Mutations in a nanobody against the transcriptional regulator Spx

The nanobody covers a mostly helical surface of Spx, a transcriptional regulator from Bacillota. A small hydrophobic patch lies among lysine, arginine, glutamate and glutamine side chains, with a loop phenylalanine off to one side.

Target sequence: MVVLYNYPGCASGRKAKKWLSDHQIQYKEKDISKVFLTKKEIQNLLAKTENGTEDIISNKSNVYKKEESRINDLSISQLIKLIQEQPTILKRPIIINRDKMVVGYDEDELTIIIPKEKRARSTEINYHII

Starting nanobody: QVQLQESGGGLVQTGGSLRLSCKASGRTFRIAGMAWSRQAPGKQREFVASIFWVLGTTYYSGSVKGRFTVSRDNAKETVYLQMNDLKPEDSAVYYCAAPVIEDDGDGATVETYWGRGTQVTVSS

All structures and outcomes here are computed, with variants judged by a prediction model's scoring of the interface and not by experiment. Numbering is sequential along each chain and follows no antibody scheme.

In the starting design, CDR2 covers the hydrophobic patch: its Val54 and Leu55 both rest on target Leu74 and Leu82, and its backbone hydrogen bonds to target Lys66, Arg70 and Glu85. CDR3 reaches target Phe36, Thr38, Lys39 and Gln84, while CDR1 meets target Lys81. Each variant is made from, and compared with, the current lead, initially this design.

V54W, L55E and T57N together are predicted to bind far worse. The variant cannot be placed reliably, so its contacts are unknown. Added bulk and charge over the target's leucines may be responsible, as may changing binder Thr57, which hydrogen bonds to target Glu67.

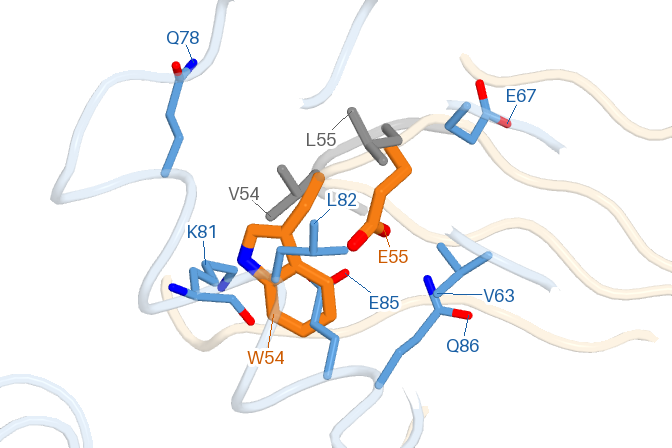
L55E and V54W, overlaid on the earlier pose near target Glu67, Leu82 and Glu85, with old side chains gray, new ones orange and target residues blue. Each close-up shows one of several predicted models, with close polar atoms joined by dashes; the text follows the consensus of the predictions, so the two can differ.

V54L alone ranks far worse. Binder Val54 fits among target Leu74, Gln78, Lys81, Leu82 and Glu85, whereas the leucine version has no dependable pose. Keeping the position hydrophobic is apparently not enough in this background.

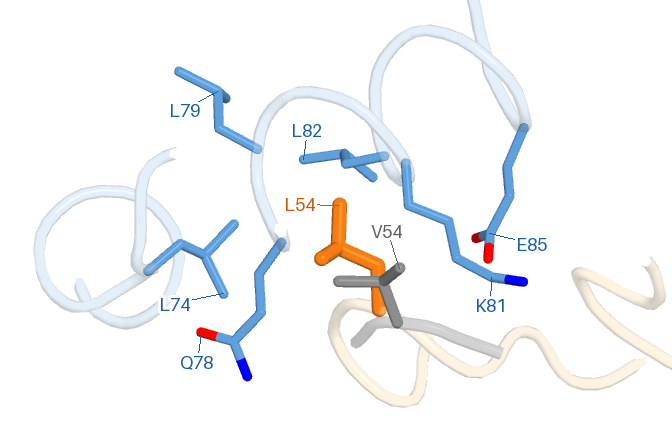
V54L, overlaid on the earlier pose beside target Leu74, Gln78 and Leu82.

Combining L55M, D103L and A108R is predicted to destabilize the complex greatly. The mutations replace a binder leucine on the patch, remove a carboxylate that bonds to target Lys39 and Gln84, and put a long cation where alanine meets target Phe36 and Thr38. Without a trustworthy pose, the cause stays open.

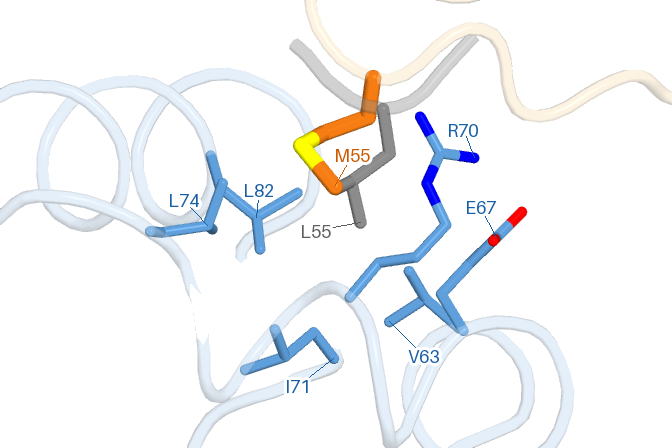
L55M, overlaid on the earlier pose near target Arg70, Ile71 and Leu74.

The variant with F52H, V54R and T58E is far inferior by the score. Its placement is uncertain. Arginine seems a poor match for the target leucines that binder Val54 covers, but the binder also gives up Phe52, which lies against target Glu85 and Gln86.

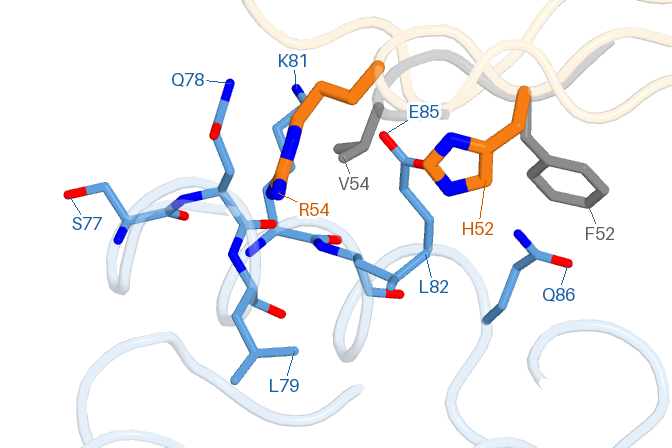
V54R and F52H, overlaid on the earlier pose near target Leu82, Glu85 and Gln86.

G107T, in CDR3, is predicted to bind better and becomes the current lead. Glycine and threonine both only graze target Thr38, so contacts do not explain the gain. Threonine may make the loop less flexible.

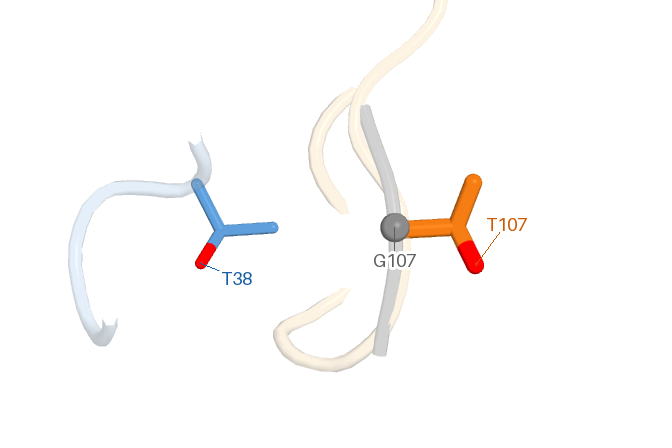
G107T beside target Thr38.

L55D is expected to reduce affinity sharply. Binder Leu55 lies against target Glu67, Arg70, Leu74 and Leu82, and the aspartate variant finds no convincing pose. A short carboxylate probably cannot cover the leucines and may be repelled by target Glu67.

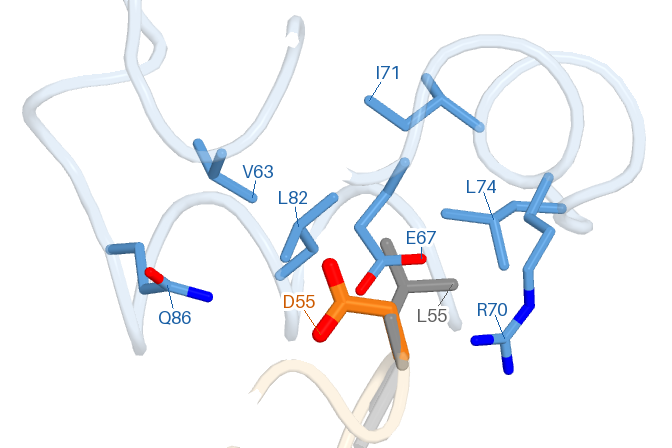
L55D, overlaid on the earlier pose near target Glu67, Arg70 and Leu82.

With F52Y, V54L and P99R, the design ranks far better, and all three mutations join G107T in the current lead. Binder Tyr52 keeps the ring contact with target Glu85 and Gln86. Binder Leu54 still covers target Leu74 and Leu82 and bonds to Glu85 through its backbone, but its side chain trades Lys81 and Glu85 for Gln78. In CDR3, Arg99 brushes target Phe36, where proline had no stable contact, and Asp103 leaves target Thr38. In CDR1, Arg30 now rests on target Lys81 and hydrogen bonds to Gln84. Since V54L alone ranked far worse, its effect appears to depend on the surrounding sequence, perhaps through loop shape.

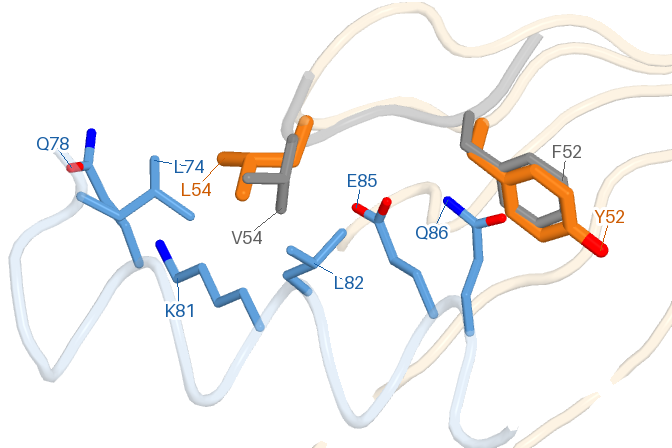
V54L and F52Y near target Leu74, Gln78, Leu82, Glu85 and Gln86.

R30S, Y52Q and V110L are predicted to bind far worse. Binder Ser30 loses the arginine's contacts, Gln52 swaps ring packing for a hydrogen bond to target Glu85, and binder Leu110 stays on target Phe36. CDR2 also loses backbone bonds to target Glu85 and Lys66, suggesting that the ring helps seat this loop.

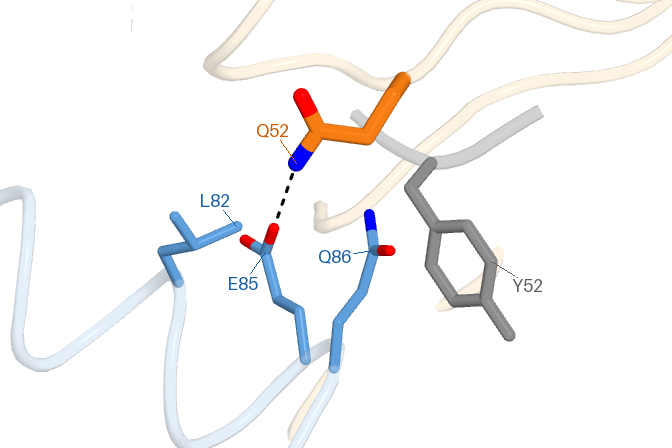
Y52Q near target Leu82, Glu85 and Gln86.

Introducing R30Q, G56Y and T58I is expected to reduce affinity greatly. Neither Gln30 nor Tyr56 of the binder holds a contact, though Ile58 keeps the backbone bond to target Lys66. CDR2 loses packing on target Leu74 and Glu67 and a bond to Glu85. A new salt bridge from binder Asp106 to target Lys40 evidently does not compensate.

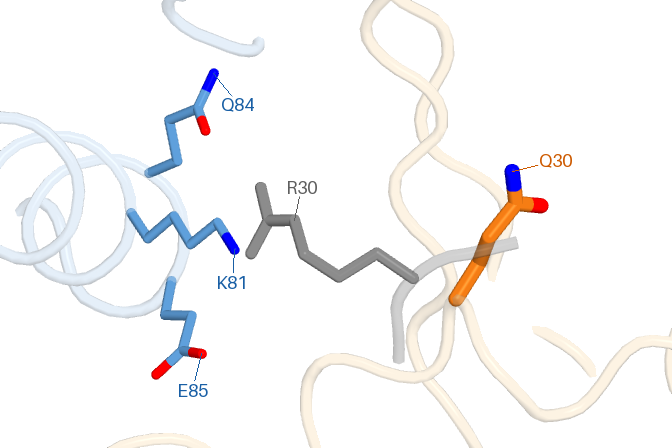
R30Q near target Lys81, Gln84 and Glu85.

The reversion Y52F ranks about the same, so the current lead keeps tyrosine. Either ring lies on target Glu85 and Gln86, which suggests that the hydroxyl adds little. Binder Asp106 again pairs with target Lys40, without evident benefit.

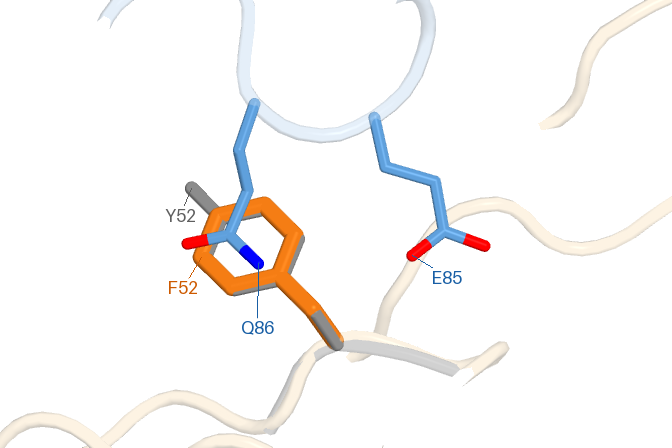
Y52F beside target Glu85 and Gln86.

I101L, in CDR3, is inferior by the score. Both isomers contact target Phe36. Elsewhere, binder Leu54 leaves target Leu74, and binder Arg30 gains a bond to the backbone of target Lys81. These small shifts do not clearly explain the decline.

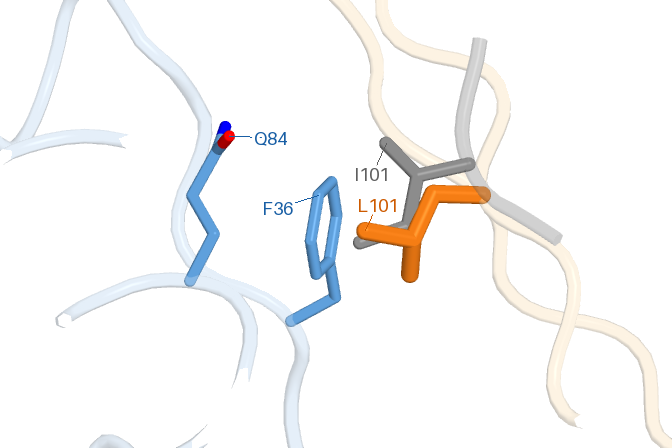
I101L near target Phe36 and Gln84.

Together, Y52F, W53A and I101L leave predicted binding about unchanged and are not carried forward. Binder Phe52 keeps its packing, Ala53 loses the backbone bond to target Glu85, and binder residue 101 moves from target Phe36 to Gln84. Binder Arg30 loses its contacts and Leu54 leaves target Leu74, while binder Asp103 regains target Thr38. The lost contacts thus seem dispensable here, and why I101L is now tolerated is unclear.

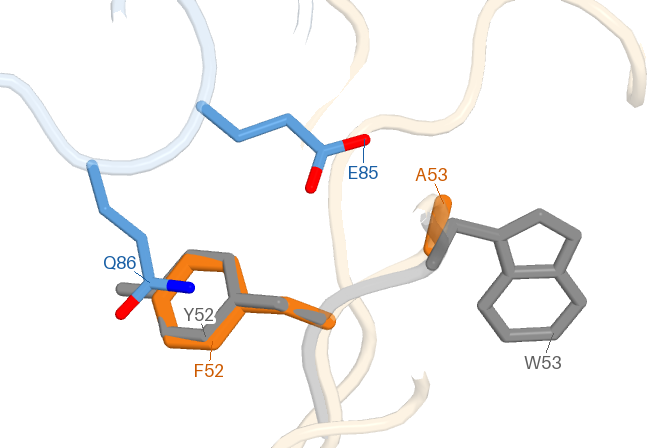
Y52F and W53A beside target Glu85 and Gln86.

A variant carrying R30G, L54V and D106E ranks worse. Binder Gly30 gives up target Lys81 and Gln84, and binder Val54 keeps target Leu82 but exchanges Leu74 and Gln78 for Lys81 and Glu85. Binder residue 106 stays peripheral, skimming target Thr38 instead of Lys40. Either shortened side chain could account for the drop.

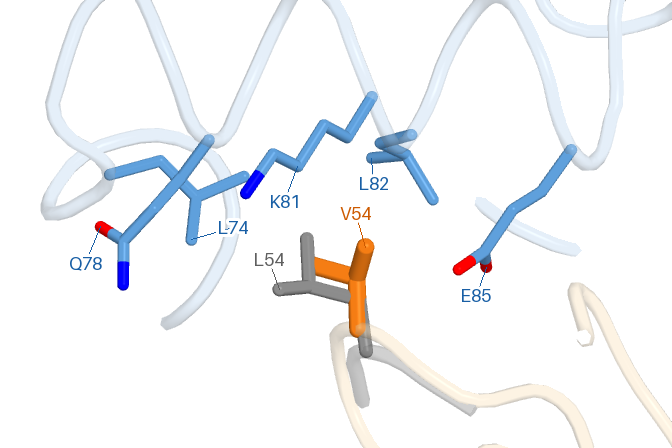
L54V among target Leu74, Gln78, Lys81, Leu82 and Glu85.

A32R, W53S and D103S are predicted to destabilize the complex severely. Binder Arg32 only skims target Phe36 and Glu85, while binder Ser103 loses the bonds to the target's Lys39 backbone and Gln84. Losses at binder positions 30, 53 and 54 resemble those tolerated in the W53A combination, which points tentatively to D103S or A32R.

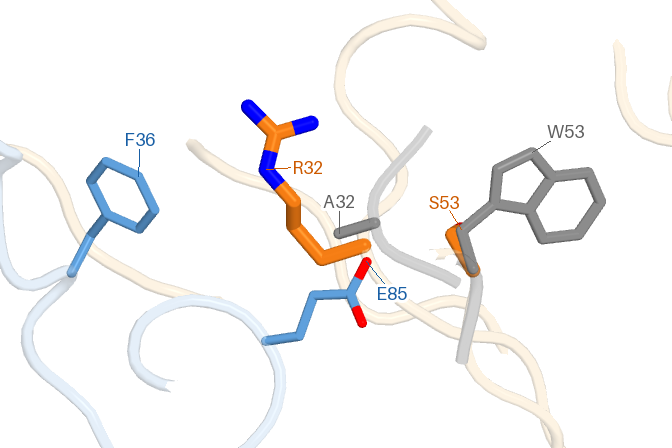
A32R and W53S near target Phe36 and Glu85.

D103E scores about level, leaving the current lead in place. The glutamate keeps the bond to target Gln84 but not to the Lys39 backbone, and binder Arg30 comes off target Lys81. Of the aspartate's bonds, the one to Gln84 may matter more.

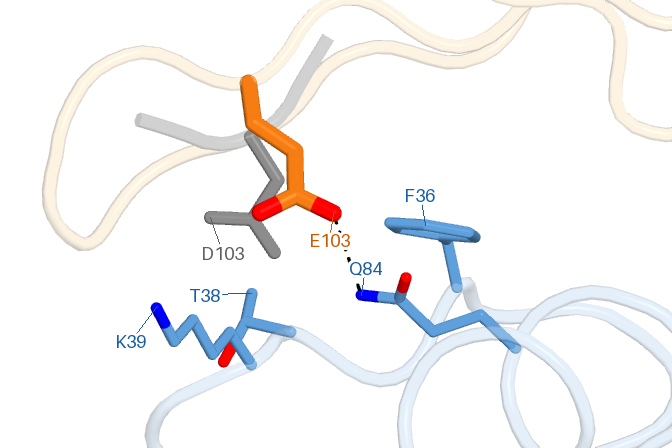
D103E near target Thr38, Lys39 and Gln84.

L54T with D103L and D106G is predicted to bind far worse. Binder Thr54 adds a hydrogen bond to target Glu85 but no longer covers Leu74, Gln78 or Leu82, and neither new CDR3 residue holds a contact. Lost hydrophobic packing and the lost bond from binder position 103 to target Gln84 are both plausible causes.

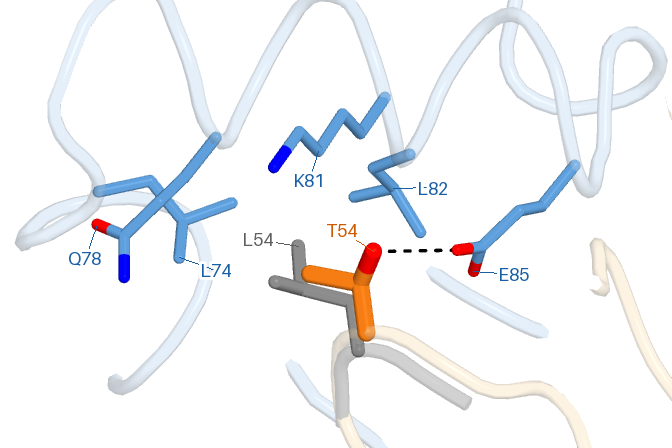
L54T near target Leu74, Leu82 and Glu85.

L55I ranks far worse. Isoleucine keeps target Glu67 and Leu82 and the backbone bond to Arg70, but no longer packs against that arginine. Binder Tyr59 loses its bond to target Gln86, although binder Asp106 pairs with target Lys40. As the isomers are similarly hydrophobic, branching next to the backbone is the likely problem.

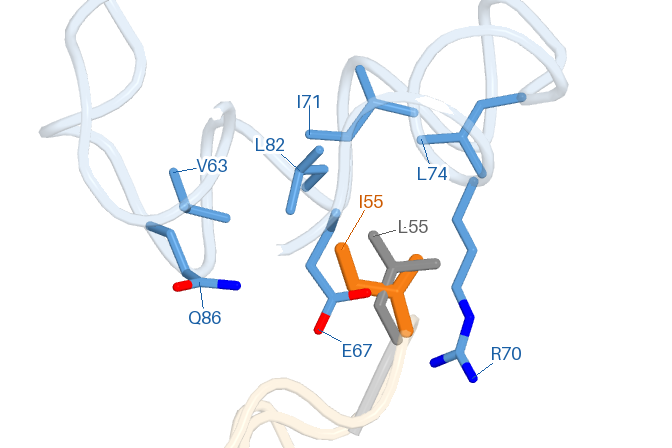
L55I near target Glu67, Arg70, Leu82 and Gln86.

L54P is expected to reduce affinity greatly. The pose shifts, and proline sits on target Lys81 and Glu85 instead of Leu74, Gln78 and Leu82. Proline has no amide hydrogen, which probably explains its lost backbone bond to target Glu85. Binder Trp53 loses its bond there too, and binder Arg30 disengages. New bonds, including one from binder Tyr59 to target Glu67, do not make up the difference.

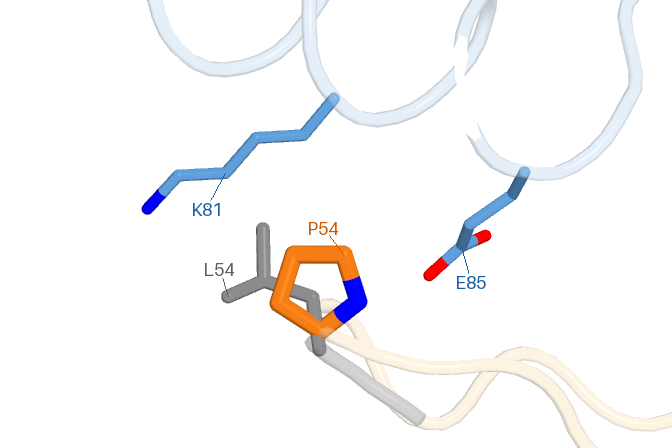
L54P near target Lys81 and Glu85, with the old binder overlaid on the new pose.

The best design overall carries F52Y, V54L, P99R and G107T. It ranks far better than the start, and its interface is predicted with confidence.

Final nanobody: QVQLQESGGGLVQTGGSLRLSCKASGRTFRIAGMAWSRQAPGKQREFVASIYWLLGTTYYSGSVKGRFTVSRDNAKETVYLQMNDLKPEDSAVYYCAARVIEDDGDTATVETYWGRGTQVTVSS

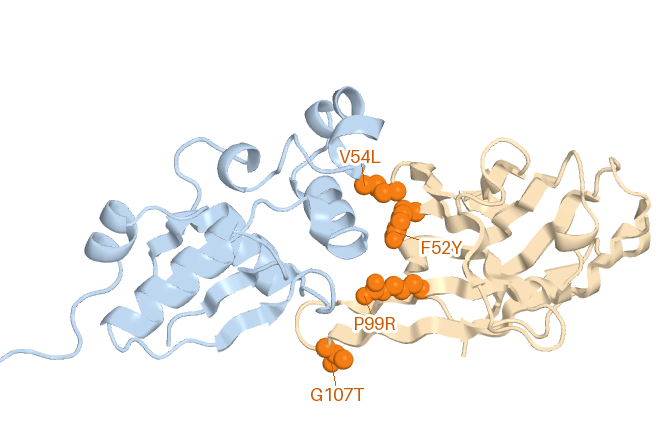
The whole final complex, with the target pale blue, the binder pale orange and side chains that differ from the start as orange spheres.

The predictions favor a binder anchored by CDR2 on the patch around target Leu82, with backbone bonds to target Lys66, Arg70 and Glu85. Binder position 55 does best with leucine, and even isoleucine is costly. Position 54 favors valine or leucine, depending on the surrounding sequence, and position 52 favors phenylalanine or tyrosine against target Glu85 and Gln86. In CDR3, the predictions support threonine over glycine at 107, isoleucine at 101 against target Phe36 and, less directly, an acidic side chain at 103 reaching target Gln84. Binder Arg30 and Arg99 are reasonable to keep, though neither is tested alone. The predictions argue against charged or polar side chains at 54 and 55, against proline at 54, and against trading CDR2 packing for a peripheral salt bridge to target Lys40.